# Fitting a nanobody to the helical face of Alba

A single phenylalanine was the only aromatic residue in this binding site on Alba, an archaeal DNA/RNA-binding protein. It sat on a strand, next to a largely greasy helix and a second helix carrying a lysine. The binder was a 118-residue nanobody, numbered here sequentially along its chain.

The target sequence: MSSVRSDIIYIGKKPLMTYVTSAIIQLATLPIITIKARGQSMGVAIDVSQIVLRKTKPAFSIADIKIGSESLVSSDGRNRDVSTIDISIKRNTP

The starting nanobody: QVQLQESGGGLVQAGGSLRLSCAASGSISSIIVMGWYRQAPGKEREFVAAIIKGGSKEYADSVKGRFTISRDNAKNTVYLQMNSLKPEDTAVYYCAVISLGDDFSLYWGQGTQVTVSS

Backbone model:
Amino acid sequence: MSSVRSDIIYIGKKPLMTYVTSAIIQLATLPIITIKARGQSMGVAIDVSQIVLRKTKPAFSIADIKIGSESLVSSDGRNRDVSTIDISIKRNTP
Amino acid sequence: QVQLQESGGGLVQAGGSLRLSCAASGSISSIIVMGWYRQAPGKEREFVAAIIKGGSKEYADSVKGRFTISRDNAKNTVYLQMNSLKPEDTAVYYCAVISLGDDFSLYWGQGTQVTVSS
């Protein structure tokens, strides 16, 4: 369960290649995964997606990209709006 | 199309070391990831370490600094050097391989038991 059934990868503070490895491993058992990031992590999400596609070419492609915004409560209790990105990667059909 | 043979498990005292090996054969030219997972009784299988084609290595936080993954390309073998072992490391360790082959496939070994006594 801890990553075998998970179809969402949240980008945080780990090294970029940690997320790439997790994504590739998940795509071995799942037909689609979604990489989610907020704020300054969105560039990392894009990089992760592109490295995954390059390393697995031509097995997968981008299925969808959703850009949005959400309200978060910061450590000082104030609301802040941050940009979000969801990048979905799917297995290509033969 | 990929066959995996694991070895190196066993019983060891806390603080000790073990080295696991997993040899891959068959359609090995398409392998992009070699790595290790583990599963303790009553728990779900969890990622331990992986090495990606090109040499980048990734570790679970719980094993960083204690475990080292390496690959012998000539033998198509991945190793997991496990140092400073703790009772919490007790689990069945599974070799895992991802191949790009015709059908982007995940292959698992049969598992090898590692038991760390207090």

All structures and changes in binding came from computer predictions, not from experiments. Each candidate was built on the best design so far, the baseline, and compared with it.

At the start, the nanobody's CDR2 lay against target Met17, Thr18, Thr21 and Lys55. Framework residues Tyr37 and Phe47 covered target Ile25, while CDR3 reached from Ile24 across to that phenylalanine, Phe60.

## CDR2 and CDR3 along the helices

The first candidate, I52Q in CDR2, was expected to be a weaker binder. The nanobody's Ile52 had rested against target Thr21 and Lys55, both of which offer carbon surface despite their polar groups. A polar amide may have suited that surface less well, though glutamine gave no reliable pose to inspect.

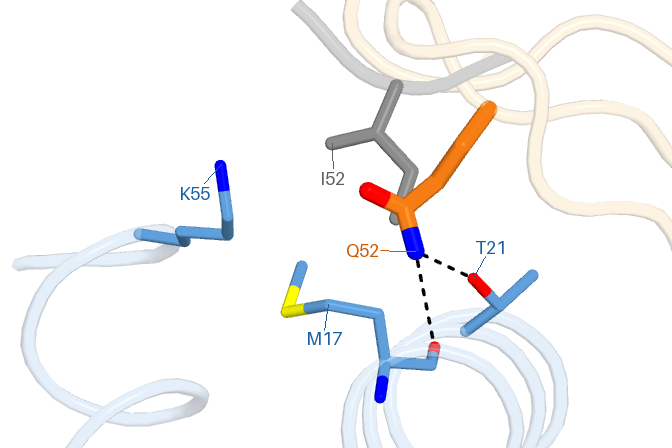
I52Q near target Met17, Thr21 and Lys55, with the old side chain in gray, the new one in orange and target residues in blue. These views use one predicted model apiece and draw its polar contacts as dashes; a bond that most other predictions lack is treated as absent in the text.

Pairing E58T in CDR2 with F104G in CDR3 was predicted to destabilize the complex, and left the binding position uncertain. Glu58 had touched target Met17 and hydrogen-bonded to Thr18. Phe104 had nestled among target Ile24, Leu27, Ala28, Thr56, Ala59, Phe60 and Arg91. Glycine has no side chain to fill that pocket, but the pair could not separate the two effects.

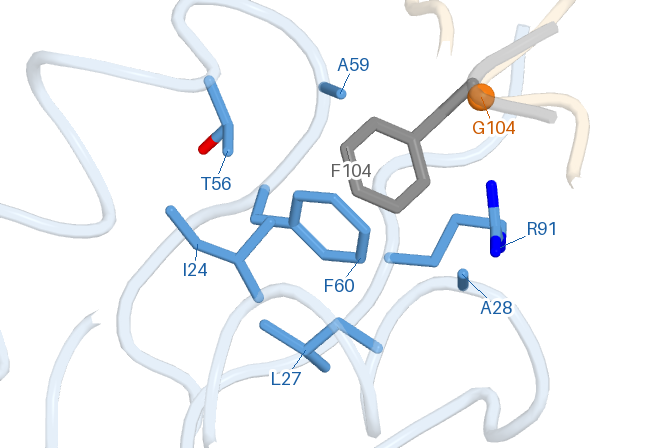
F104G, laid onto the earlier pose, among target Ile24, Leu27, Ala28 and Phe60.

F104H alone was inferior by the score, again without a trustworthy pose. Histidine kept a ring but made it smaller and more polar, probably a poor match for a pocket lined mostly with hydrocarbon.

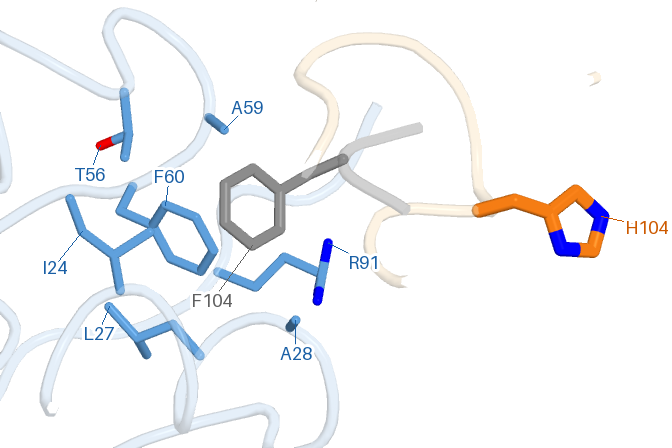
F104H, laid onto the earlier pose, beside target Leu27, Thr56 and Phe60.

The CDR3 replacement I98V was predicted to be harmless. Ile98 had spanned target Ile24, Ile25 and Ala28, whereas the shorter valine reached only Ala28. The nanobody's Leu106 picked up target Thr29, perhaps compensating. With nothing gained overall, Ile98 stayed.

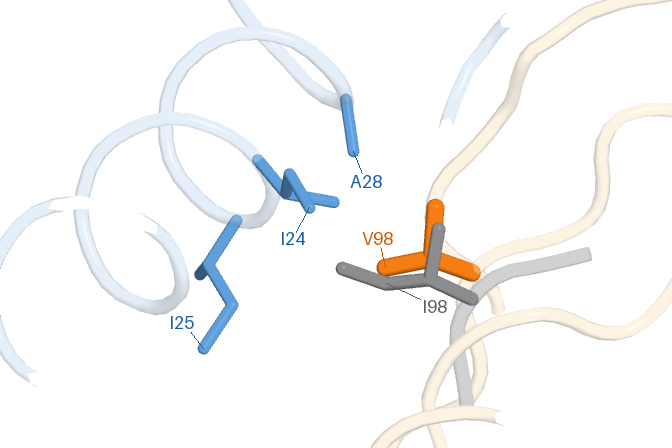
I98V against target Ile24, Ile25 and Ala28.

With E58R, the nanobody was expected to bind more weakly. Arginine reversed the charge and added length where glutamate had met target Met17 and Thr18. Either could have been unwelcome, but the pose was too uncertain to tell.

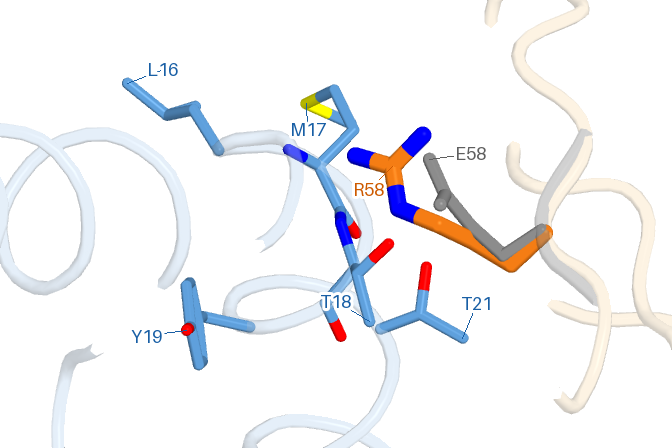
E58R, laid onto the earlier pose, near target Met17, Thr18 and Thr21.

## The target's loops and the rim of the pocket

K53D in CDR2 and D103W in CDR3 together were predicted to stabilize the complex, and became the new baseline. Asp103 had only grazed target Arg91, while tryptophan spread its broad ring over Pro58, Ala59, Asn92, Thr93 and Pro94. Position 53 stayed in light contact with target Lys55, but now carried the opposite charge. Both changes were plausible contributors, and neither was tested alone.

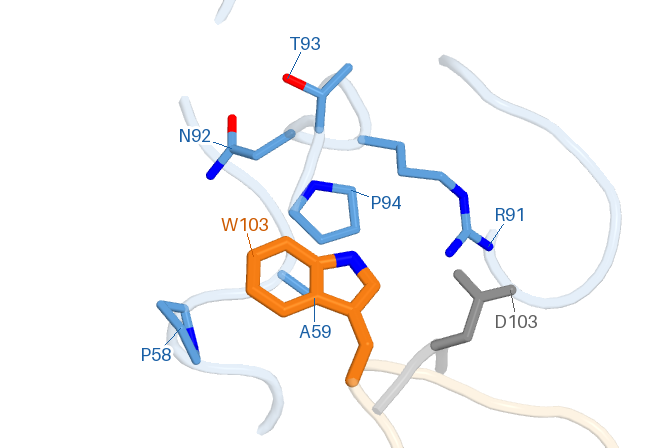
D103W beside target Pro58, Ala59 and the stretch from Arg91 to Pro94.

Two CDR3 replacements, L100I and L106A, made a candidate that was inferior by the score. Leu100 had leaned on target Thr56, but isoleucine merely brushed it and Lys55. Alanine at 106 gave up leucine's hold on target Ala28, and the nanobody's Ser56 also left Met17. Thinner packing was a likely cause, though the blame could not be divided.

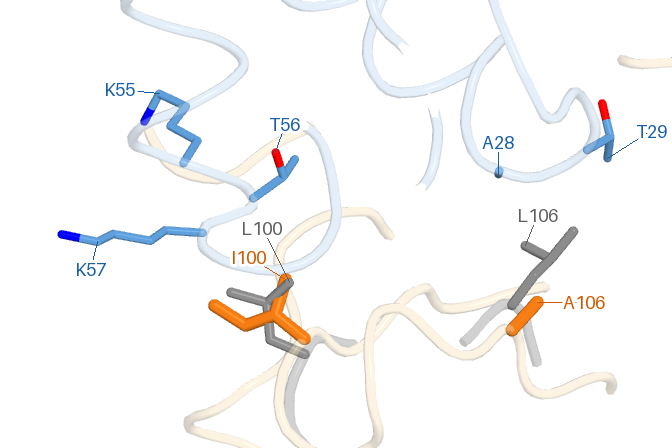
L100I and L106A near target Ala28, Thr29, Lys55 and Thr56.

Combining V33F in CDR1 with F104M was predicted to be very harmful, and no dependable pose emerged. Val33 had just reached target Ile24, so phenylalanine may have crowded the helix. Methionine, meanwhile, put a flexible chain where a rigid ring had met target Leu27 and Phe60. Either or both could have been responsible.

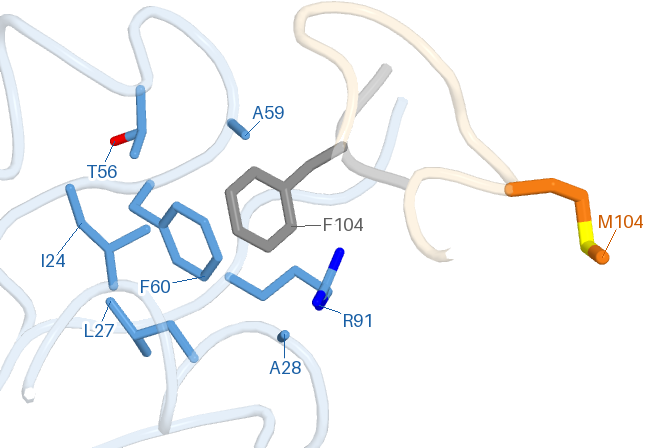
F104M, laid onto the earlier pose, among target Ile24, Leu27 and Phe60.

## Around target Thr21 and Ile24

E58T, now on its own, was expected to give a stronger binder and was carried forward. In this baseline Glu58 touched only target Thr21, whereas compact threonine fitted against both Thr18 and Thr21. The nanobody's Ile52 gained target Met17, Ile98 gained Ile25, and its Lys64 no longer sat near the like charge of target Lys14. This suggested that F104G had been the problem in the earlier pair, although the baseline had since changed.

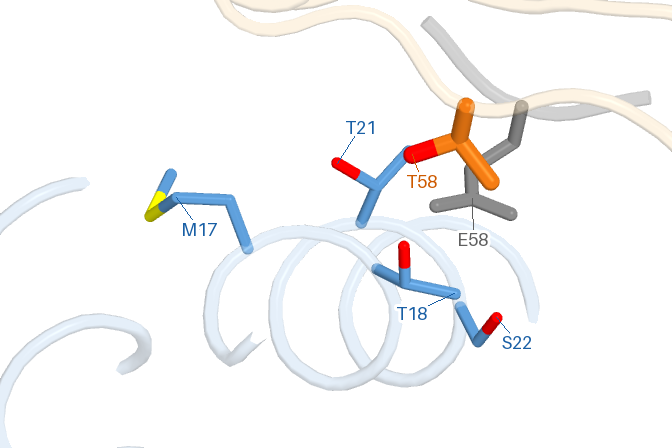
E58T next to target Met17, Thr18, Thr21 and Ser22.

I32M in CDR1 was predicted to destabilize the complex severely. Methionine pressed against target Ile24, Lys55 and Thr56, which isoleucine had only skimmed, and the nanobody's Ala50 gained Ile25. However, Ile52 lost target Met17 and Lys55, and a backbone hydrogen bond between Asp53 and Lys55 disappeared. The longer side chain seemed to buy its contacts by displacing CDR2.

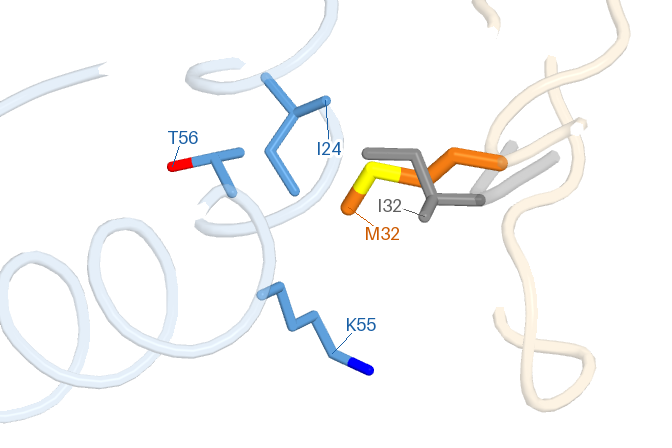
I32M facing target Ile24, Lys55 and Thr56.

The candidate with L100I and F104W was far inferior by the score. Leu100 had contacted target Thr56, at the edge of the pocket that Phe104 occupied. Tryptophan might have been too bulky there, but the pose was unreliable and the accompanying isoleucine could not be cleared.

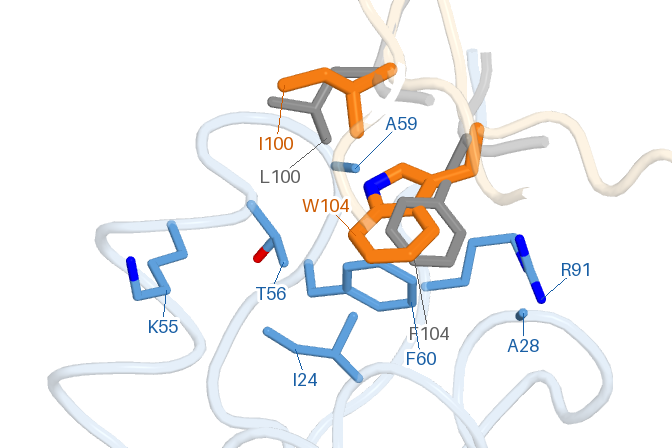
F104W and L100I near target Ile24, Lys55, Thr56 and Phe60.

V33I was predicted to be helpful, and the baseline took it on. One extra carbon turned valine's glancing touch on target Ile24 into proper packing. It apparently filled a small hydrophobic gap while keeping the same branching near the backbone.

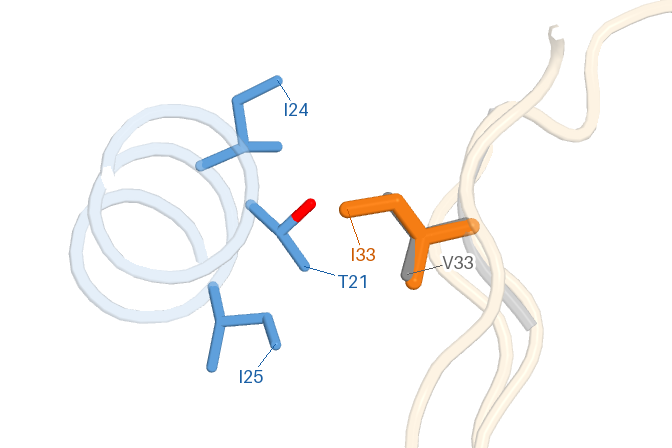
V33I beside target Thr21, Ile24 and Ile25.

A weaker binder was expected from I52H. Histidine kept isoleucine's contacts with target Met17 and Lys55 and added a hydrogen bond to Thr21, while Trp103 formed one to the backbone of target Asn92. Yet Asp53 lost its backbone bond to Lys55, and Ile98 slipped off target Ala28. As with glutamine, a polar side chain seemed to fit here less well than isoleucine.

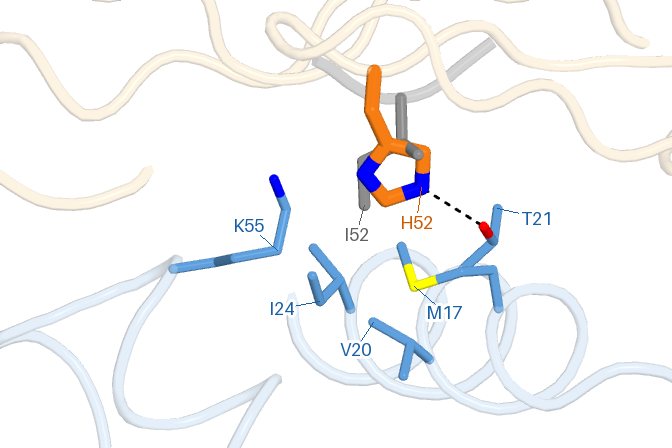
I52H among target Met17, Val20, Thr21, Ile24 and Lys55.

## The leucines and phenylalanine of CDR3

F104L came out about level by the score, so Phe104 remained. Leucine kept target Leu27, Ala28, Thr56 and Phe60 but fell short of Ile24 and Ala59. Trp103 also lost target Pro58 and Ala59, and Leu106 lost Ala28. That these losses cost so little suggested the pocket needed well-fitting nonpolar bulk more than a ring.

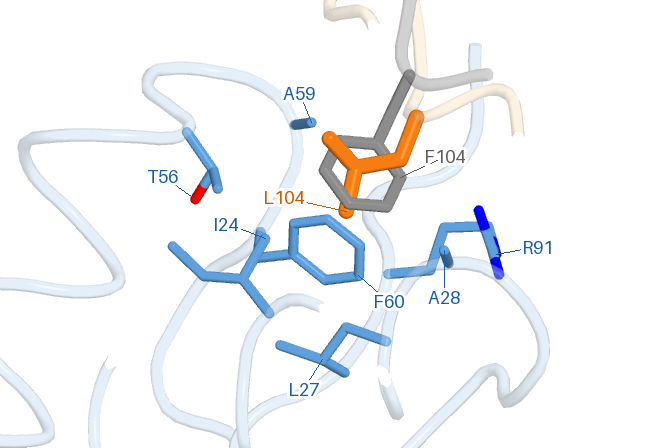
F104L surrounded by target Ile24, Leu27, Ala28, Thr56 and Phe60.

L106I was predicted to be harmful. Leucine and isoleucine both lay against target Ala28, so the contacts did not explain the difference.

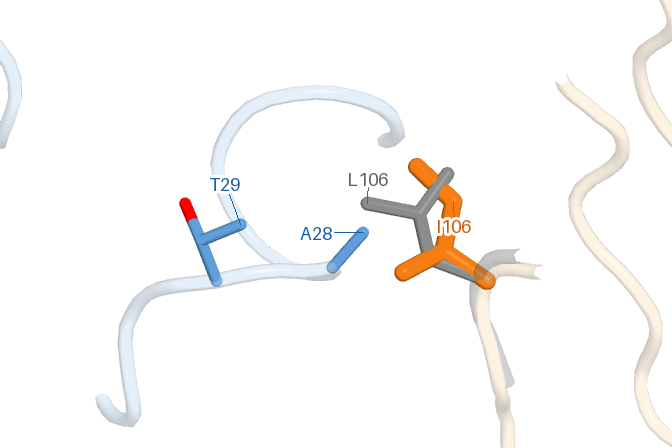
L106I next to target Ala28 and Thr29.

L100S was predicted to leave the complex about as stable as before, and was not kept. Serine gave up leucine's contact with target Thr56 and only brushed Lys55. In possible compensation, the nanobody's Ile32 settled against Lys55 and Trp103 gained a backbone hydrogen bond with target Arg91.

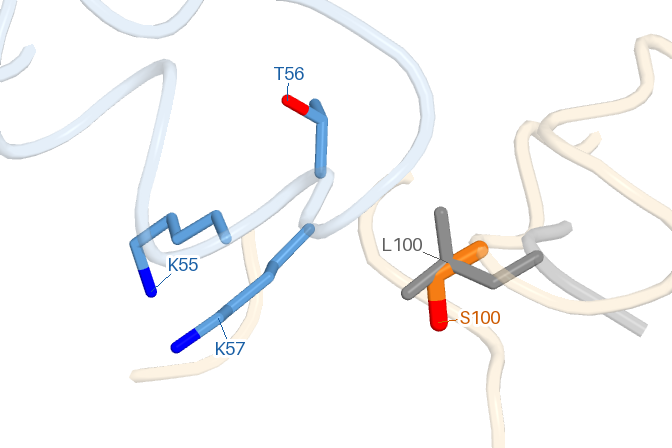
L100S near target Lys55, Thr56 and Lys57.

## The whole interface

The best design carried V33I, K53D, E58T and D103W. It was expected to be a much stronger binder than the starting nanobody, and its interface was modelled with confidence.

Its sequence: QVQLQESGGGLVQAGGSLRLSCAASGSISSIIIMGWYRQAPGKEREFVAAIIDGGSKTYADSVKGRFTISRDNAKNTVYLQMNSLKPEDTAVYYCAVISLGDWFSLYWGQGTQVTVSS

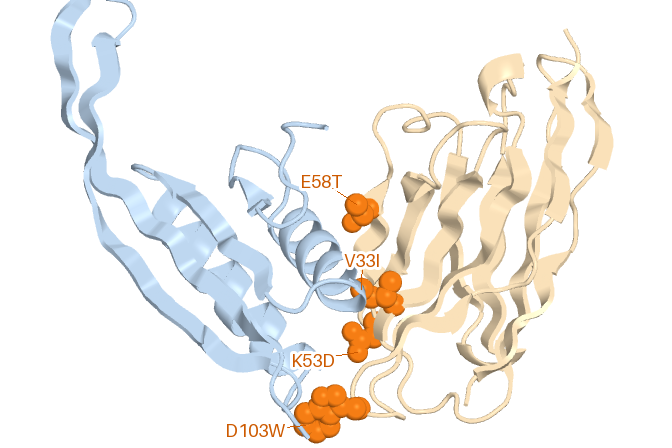
The final complex, with the target in pale blue, the nanobody in pale orange and the side chains that differ from the start as orange spheres.

## What Alba wanted from a binder

The predictions favored a continuous nonpolar cover over the target's helix, with the nanobody's Ile33 on Ile24, Phe47 on Ile25, Leu106 on Ala28 and Ile98 across all three. The pocket beside target Phe60 suited phenylalanine or leucine at binder position 104. Histidine fared worse there, as did glycine, methionine and tryptophan, though those three were only tried in pairs.

In CDR2, the modelled preferences were hydrophobic isoleucine at 52, against target Met17 and Lys55, and small, uncharged threonine at 58. Asp53, which ultimately formed a salt bridge with target Lys55, and Trp103, lying across the target's loops, were favored as a pair.

Binder position 98 tolerated valine and position 100 tolerated serine. The predictions argued against polar residues at 52, arginine at 58, methionine at 32 and isoleucine at 106. New contacts appeared to be worth having only when the neighboring ones, especially those around target Lys55, survived.